# A nanobody against a DUF1488 family protein

The surface covered by this nanobody (VHH) was a stretch of β-strands and adjoining loops on a DUF1488 family protein, with hydrophobic side chains lying among polar and charged ones. All structures and binding outcomes described here are computational predictions, and none was measured.

Target sequence, possibly one domain of the protein: MIQTFEQTIDGQPLRFCASLGEGETKHRVIISRMDSAETLVVFDAAGLLGALKADMAPPDQLIADAIRKAVDEGLIERALDTGAIQNATL

Starting nanobody: EVQLQASGGGLVQAGGSLRLSCAASGSIFELLLTAWYRQSPGKERELVAKSMGGSTMYADSVKGRFTISNDAAKNTVDLQMNSLKPEDTAVYYCNAAAYIYGDDGSYAERVWGQGTQVTVSS

The two are predicted to dock like this:
Amino acid sequence: MIQTFEQTIDGQPLRFCASLGEGETKHRVIISRMDSAETLVVFDAAGLLGALKADMAPPDQLIADAIRKAVDEGLIERALDTGAIQNATL
Amino acid sequence: EVQLQASGGGLVQAGGSLRLSCAASGSIFELLLTAWYRQSPGKERELVAKSMGGSTMYADSVKGRFTISNDAAKNTVDLQMNSLKPEDTAVYYCNAAAYIYGDDGSYAERVWGQGTQVTVSS
Repeated sequence: MIQTFEQTIDGQPLRFCASLGEGETKHRVIISRMDSAETLVVFDAAGLLGALKADMAPPDQLIADAIRKAVDEGLIERALDTGAIQNATL
Repeated sequence: EVQLQASGGGLVQAGGSLRLSCAASGSIFELLLTAWYRQSPGKERELVAKSMGGSTMYADSVKGRFTISNDAAKNTVDLQMNSLKPEDTAVYYCNAAAYIYGDDGSYAERVWGQGTQVTVSS
């Protein structure tokens, strides 16, 4: 399941996509640019309890929460500026 | 040390098929986002196929002919190339966002594979 979103960065509207992992990574959210394979942010659950709570959450809500946090905390801009994947916690 | 190794390239006649494979080695325990790129002489590297969360995206020039697939249990990503054309001639590179097992915990980083040459003769 993929959600797309837009964020203006340095005056340019850029498009991104976010998705849950599969199998063992189903509680992780991956954010990348829409037009490339460049992964920018990876969210993971906070420990075993966090993983259990994430497994019970609706997938769309988990992805939406990750997008909101990535935008609010400037993680996408930091990933673009540093060239490194930003690892974060849900 | 984390590495990706692409294999399966070679010489093939136009209309033929090849299957490229990319295997992870080292401390990688999961591939999160996988992709194939290609680069022809004198041109910039271009995205061919991307797999993310069970969804796939393809360059228009290969859509319907190429198929990316992942095997999360084996940490491999493959590219099936059918109906090959001379313009598909290039060095093909695999790329992934990989979740890596480190001493201080796991983290995600981008990893590139070494390329494999594909040559399609007319």

Residues are numbered sequentially along each chain, without an antibody numbering scheme. In the starting model, CDR1 lay against target T25, I30, A37 and V42. CDR2 covered the target strand from C17 to S19 and the segment from S32 to A37, where framework residues also made contact. CDR3 reached target R28, E38, T39, V42, I85 and N87.

At each step, a script made one or two substitutions in the baseline, meaning the best design up to that point.

## CDR1 and the hydrophobic surface

Step 1 changed L to V at position 32 of the binder, and the result was inferior by the score. The leucine had rested against target T25, I30 and V42, whereas the valine variant could not be placed on the target with confidence. Valine is one carbon shorter and branches next to the backbone, so it may have lacked the reach to span those residues. The starting design remained the baseline.

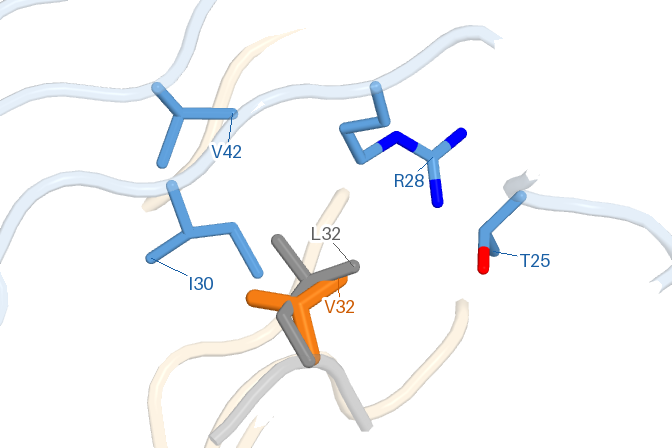
L to V at binder position 32 near target T25, R28, I30 and V42, with the old side chain in gray, the new one in orange and target residues in blue. Here and below, any dashes link polar atoms that lie close in one sampled model; the text counts only contacts that most of the models share.

Step 2 combined F to S at position 29 with L to N at position 33, a pair that scored as inferior and was dropped. Binder F29 had made no consistent contact with the target, while L33 had touched target A37. The variant had no reliable bound model. A polar amide would be a poor partner for an alanine methyl group, but losing the phenylalanine could also have altered the shape of CDR1, and the two effects could not be separated.

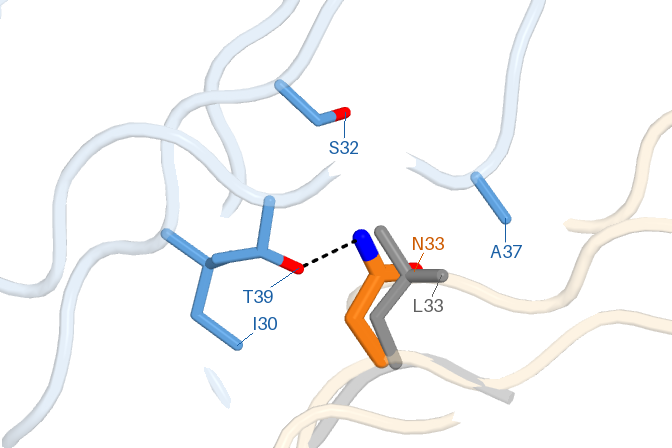
L to N at binder position 33, with target I30, S32, A37 and T39.

## The CDR2 and CDR3 contacts

In step 3, M to A at position 52 gave an inferior score and was not kept. This CDR2 methionine had stretched across target C17, A18, S19, I30 and S32. With alanine, the binding mode became uncertain. A long, flexible, nonpolar side chain can mould itself to a strand surface, and cutting it to a methyl group probably left that patch uncovered.

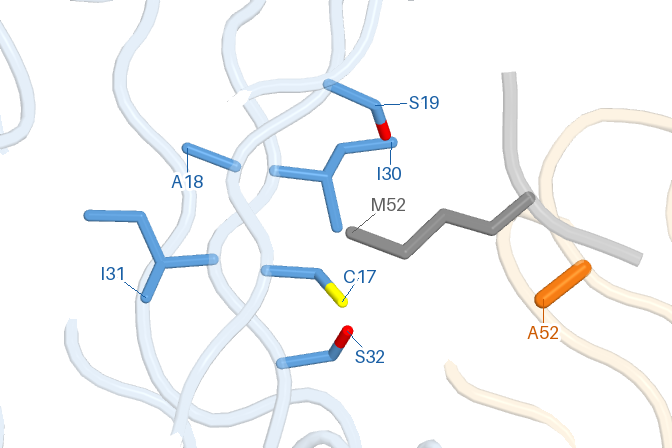
M to A at binder position 52, with target C17, A18, S19, I30 and S32.

Step 4 tried R to Y at position 110 in CDR3, which also proved inferior to the baseline by the score. The arginine had formed a salt bridge with target E38, hydrogen-bonded to the backbone of T39 and G83, and leaned on E38 and I85. No dependable placement emerged for the tyrosine variant, and it was discarded. A rigid ring may have been unable to follow a flexible polar side chain to the target backbone.

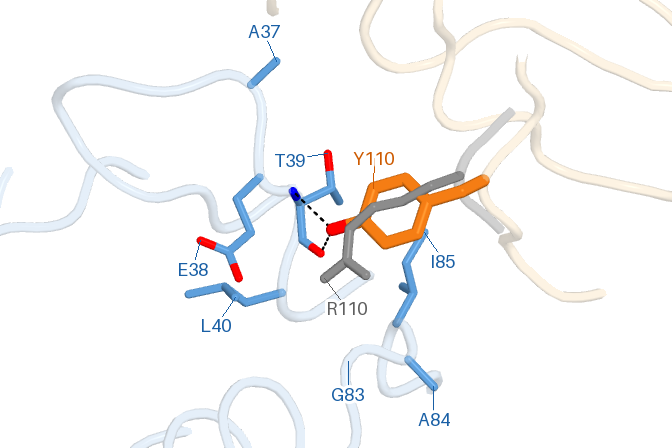
R to Y at binder position 110, with target E38, T39, G83 and I85.

Step 5 paired G to N at position 54 with Y to F at position 107. The score rated the pair inferior, leaving the baseline unchanged. The backbone of binder G54 had hydrogen-bonded to target E22, and Y107 in CDR3 had only grazed target N87. The new complex was too uncertain to interpret. Glycine may have allowed a CDR2 turn that presented its backbone to E22, although a role for the lost tyrosine hydroxyl could not be excluded.

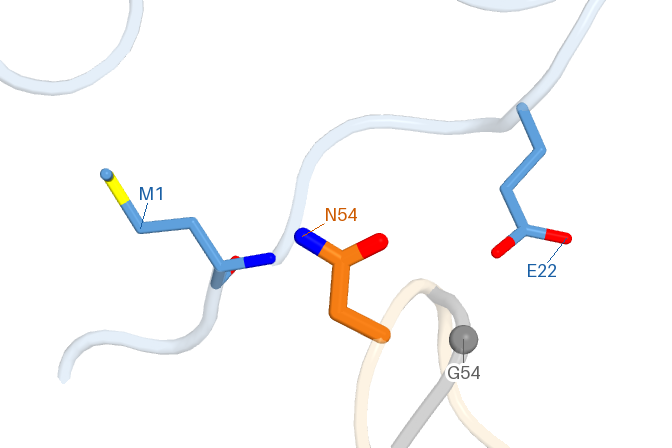
G to N at binder position 54, overlaid on the earlier design's pose, with target M1 and E22.

## Contacts with target I2 and the loop around A37

S to N at position 55, in step 6, was inferior by the score and was set aside. This CDR2 serine had sat against I2 at the target's N-terminus, and the asparagine variant found no well-defined position on the target. The larger amide may have been hard to accommodate there, though the serine's modest contact did not fully explain the result.

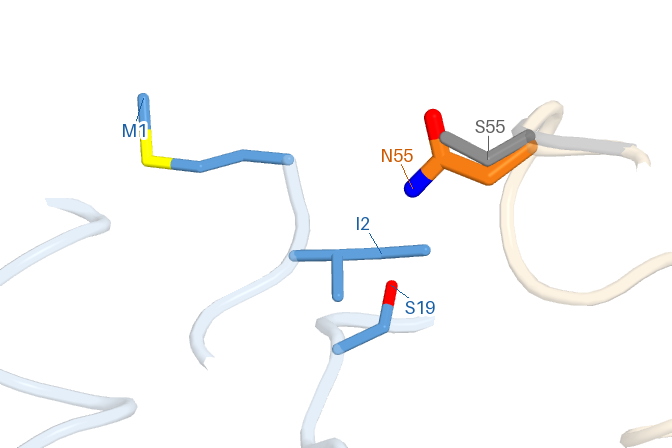
S to N at binder position 55, overlaid on the earlier design's pose, with target M1, I2 and S19.

Step 7 made the substitution L to I at position 33, and its inferior score left leucine in place. The contact with target A37 gave way to an uncertain complex. Isoleucine matches leucine in size and is similarly hydrophobic, so the likely difference was shape: its branch next to the backbone could have disturbed the fit against A37 or the course of CDR1.

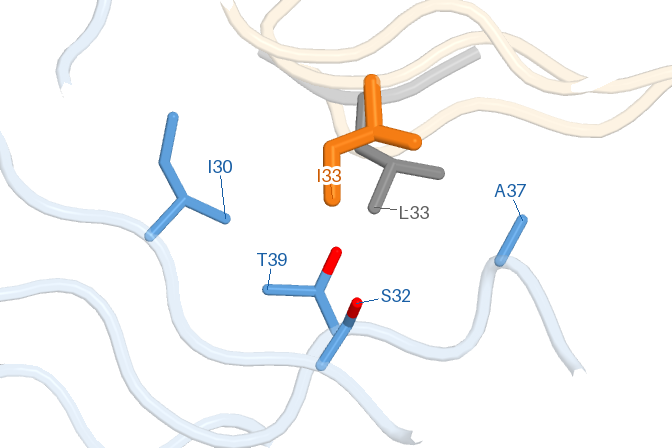
L to I at binder position 33, with target I30, S32, A37 and T39.

Step 8 substituted S to I at position 55, which came out inferior on the score and was not adopted. In principle, isoleucine could have made a hydrophobic contact with target I2 where serine had sat, but no trustworthy bound model resulted. With both a polar and a nonpolar replacement falling behind, the position appeared to prefer a small residue.

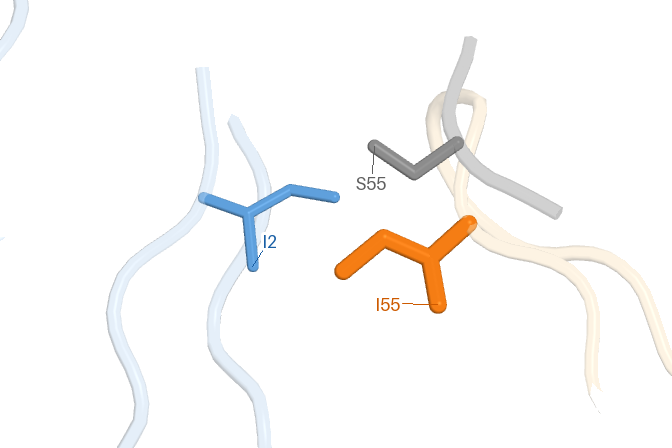
S to I at binder position 55, with target I2.

With K to Q at position 50, step 9 scored as inferior, and the starting design again stood. The CDR2 lysine had hydrogen-bonded to target S32 and to the backbone of R33 and S36, while lying along S36 and A37. The glutamine variant could not be docked convincingly. Lysine's charged tip can donate hydrogen bonds to several oxygens at once, an arrangement that a shorter, neutral amide probably could not reproduce.

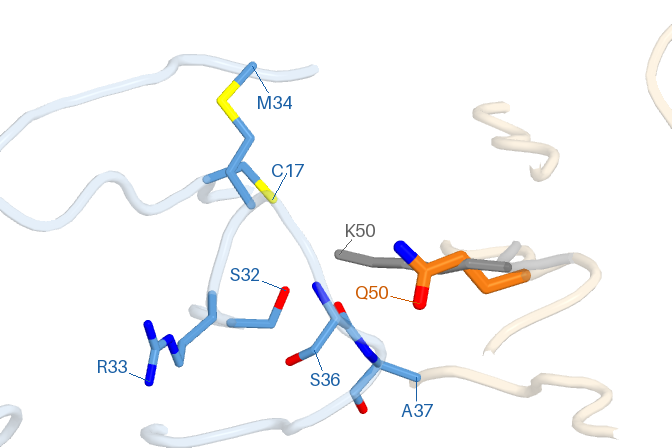
K to Q at binder position 50, overlaid on the earlier design's pose, with target S32, R33, S36 and A37.

## CDR1 beside target T25

Step 10 changed E to D at position 30. This design was superior by the score and became the baseline. The CDR1 glutamate had touched target T25, and the aspartate did the same, so the contacts did not account for the gain. The substitution kept the negative charge and removed one methylene group, perhaps giving a less mobile side chain that sat more easily beside the target loop.

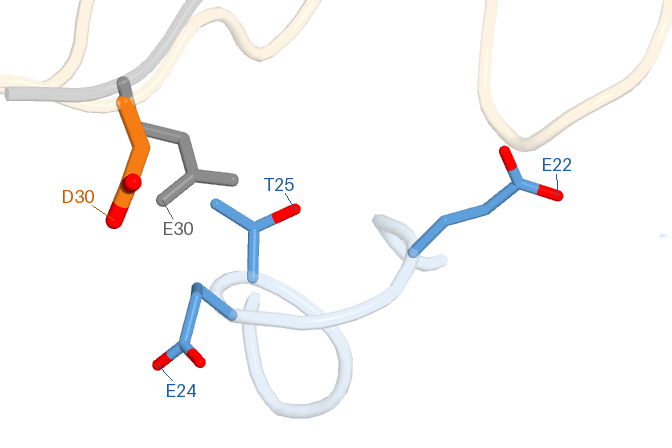
E to D at binder position 30, with target E22, E24 and T25.

## CDR3 at target E38 and T39, and other binder positions

Step 11 brought together L to I at position 32 and R to E at position 110. By the score it was far inferior to the D30 baseline, which was retained. Binder L32 had covered target T25, I30 and V42, and R110 had still held its salt bridge and backbone hydrogen bonds, but the variant had no credible bound arrangement. Glutamate could have been repelled by target E38, and it cannot normally donate hydrogen bonds to backbone carbonyls. Isoleucine also introduced the same early branching as the valine of step 1, so either substitution may have contributed.

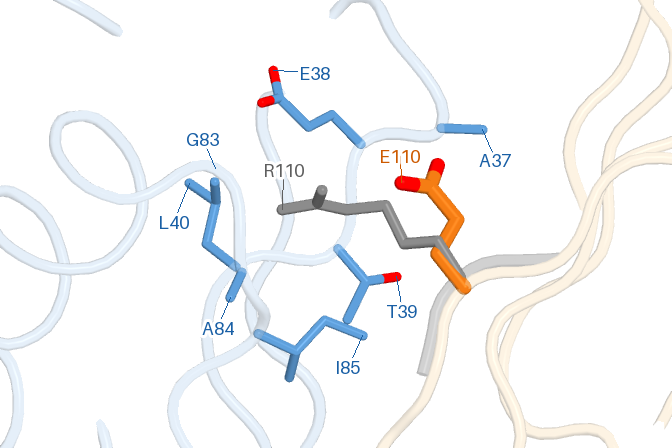
R to E at binder position 110, overlaid on the earlier design's pose, with target E38, T39, G83 and I85.

In step 12, G to V at position 53 and R to Y at position 110 gave a far inferior score, and neither was kept. Binder G53 in CDR2 had brushed target M1, S19, L20 and E22, and R110 had been bonded to target E38, T39 and G83. The variant's placement was unresolved. Valine may have crowded the CDR2 turn, but tyrosine had already been unfavorable alone, and the cost of valine by itself remained unknown.

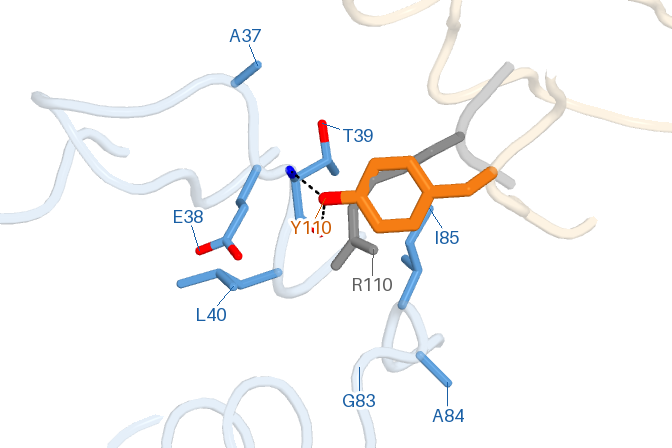
R to Y at binder position 110, with target E38, T39, G83 and I85.

Step 13 tried R to Q at position 110, which the score rated superior, so glutamine joined D30 in the baseline. The salt bridge to target E38, the bond to G83 and the contact with I85 disappeared. Glutamine instead hydrogen-bonded to the backbone of target A37 and T39 and to the T39 side chain. Elsewhere, binder M52 gained a contact with target I2. The salt bridge was thus dispensable in the model, and an amide able both to donate and to accept hydrogen bonds seemed to suit this site better.

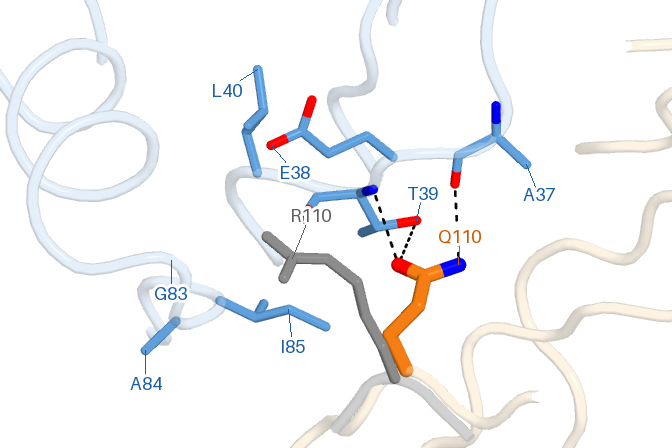
R to Q at binder position 110, with target A37, E38, T39, G83 and I85.

Q to M at position 110 followed in step 14 and was inferior by the score, so glutamine stayed. Methionine settled against target T39 and I85 but made none of glutamine's hydrogen bonds. Because the two side chains are similar in length and flexibility, the comparison suggested that polar bonding was worth more here than nonpolar contact.

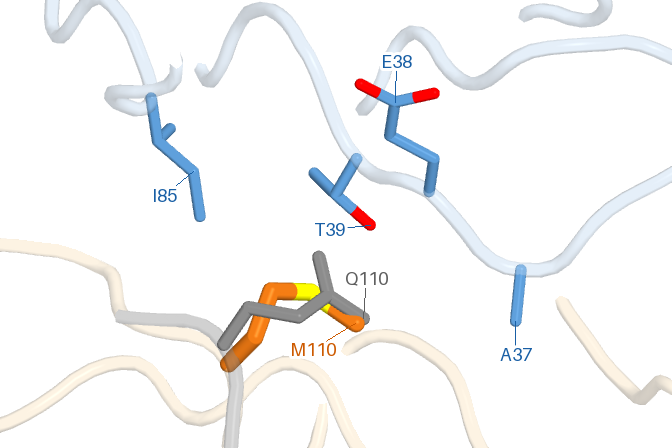
Q to M at binder position 110, with target A37, E38, T39 and I85.

Step 15 changed A to I at position 97, producing a design that was far inferior on the score and was not carried forward. This alanine at the base of CDR3 had fitted against target T39. With isoleucine, no clear binding mode remained. The methyl group probably filled the available space, leaving a bulky, branched replacement to collide with the target or with the binder's own neighboring residues.

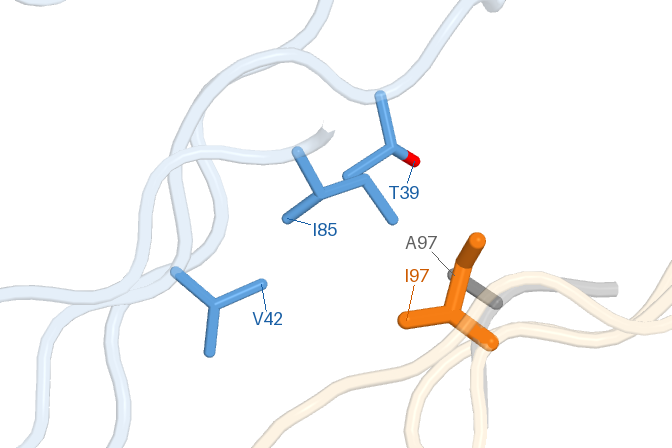
A to I at binder position 97, with target T39, V42 and I85.

## CDR1 at target A37 and CDR3 at target R28

Step 16 made the substitution L to R at position 33. The score rated it far inferior to the baseline, and it was rejected. Leucine had been in contact with target A37, while the arginine variant yielded no reliable complex. A long, charged side chain was probably ill suited to this nonpolar contact. Together with the asparagine and isoleucine variants, this pointed to a preference for both the chemistry and the shape of leucine.

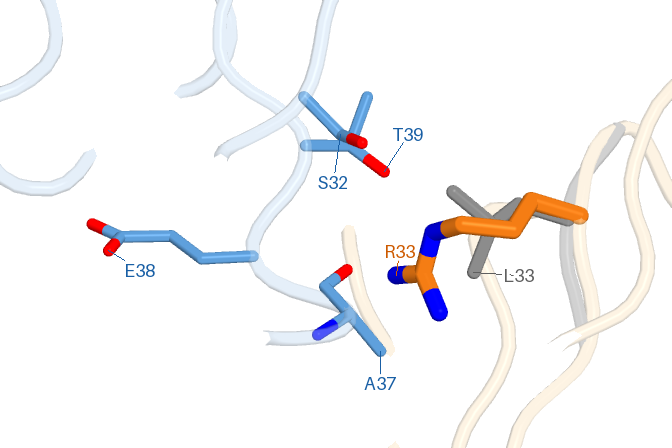
L to R at binder position 33, overlaid on the earlier design's pose, with target S32, A37, E38 and T39.

Step 17 combined Y to L at position 99 with Y to E at position 101, both in CDR3. The pair was superior by the score and became the baseline. Binder Y99 had lain against target R28 and V42, and leucine kept only the R28 contact. Binder Y101 had hydrogen-bonded to R28, whereas glutamate had no lasting target contact, and binder S106 took up a hydrogen bond to R28. The loop may have settled differently around the arginine, but no salt bridge from E101 was seen, and neither substitution could be credited individually.

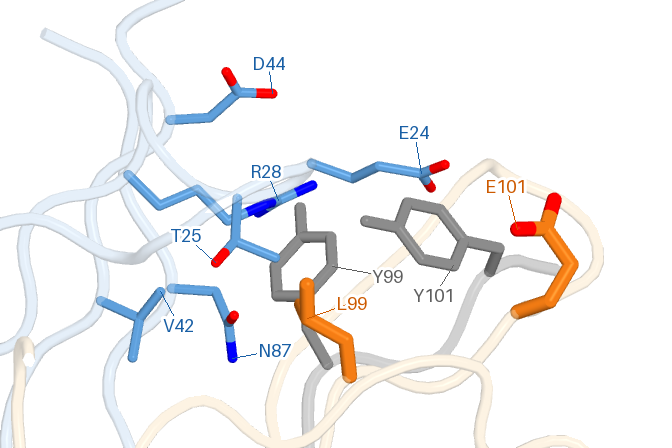
Y to L at binder position 99 and Y to E at position 101, with target R28, V42 and D44.

## The resulting design

The best design overall came from step 17. It carried E to D at position 30, Y to L at 99, Y to E at 101 and R to Q at 110. It was far superior to the start by the score, and its interface was predicted with confidence.

Final nanobody: EVQLQASGGGLVQAGGSLRLSCAASGSIFDLLLTAWYRQSPGKERELVAKSMGGSTMYADSVKGRFTISNDAAKNTVDLQMNSLKPEDTAVYYCNAAALIEGDDGSYAEQVWGQGTQVTVSS

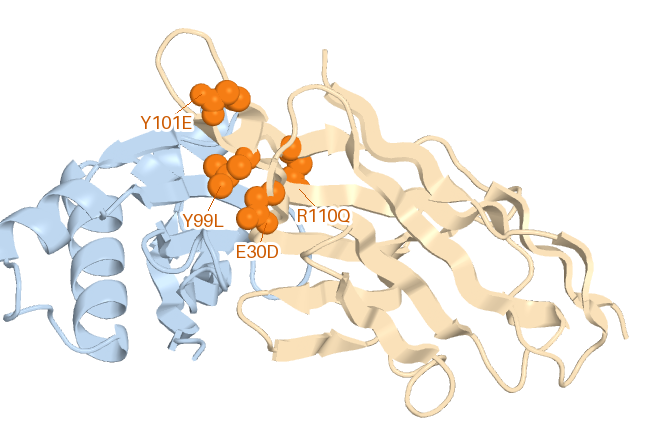
The whole final complex, with the target in pale blue, the binder in pale orange and the side chains that differ from the start as orange spheres.

## What this target wants from a binder

The predictions favored keeping the nonpolar contacts intact: binder L32 over target I30 and V42, L33 against target A37, and the long M52 across target C17 to S19, I30 and S32. They also favored polar side chains aimed at exposed target backbone, with binder K50 bonding along S32 to S36 and Q110 bonding to A37 and T39. Binder Y37 and L47 supported the same target loop, and A108 met target V42, I85 and N87, although these were never varied.

Small residues were preferred at binder positions 55 and 97, and aspartate over glutamate at 30. The glycines at 53 and 54 looked worth keeping, though each was only changed as part of a pair. Near target R28, the models favored binder L99 and E101 taken together over the two tyrosines.

The predictions argued against β-branched residues at binder positions 32 and 33, a charge at 33, shorter side chains at 50 and 52, and added bulk at 55 and 97. At position 110 they disfavored tyrosine, methionine and probably glutamate, and preferred a neutral, hydrogen-bonding amide even to a salt bridge with target E38.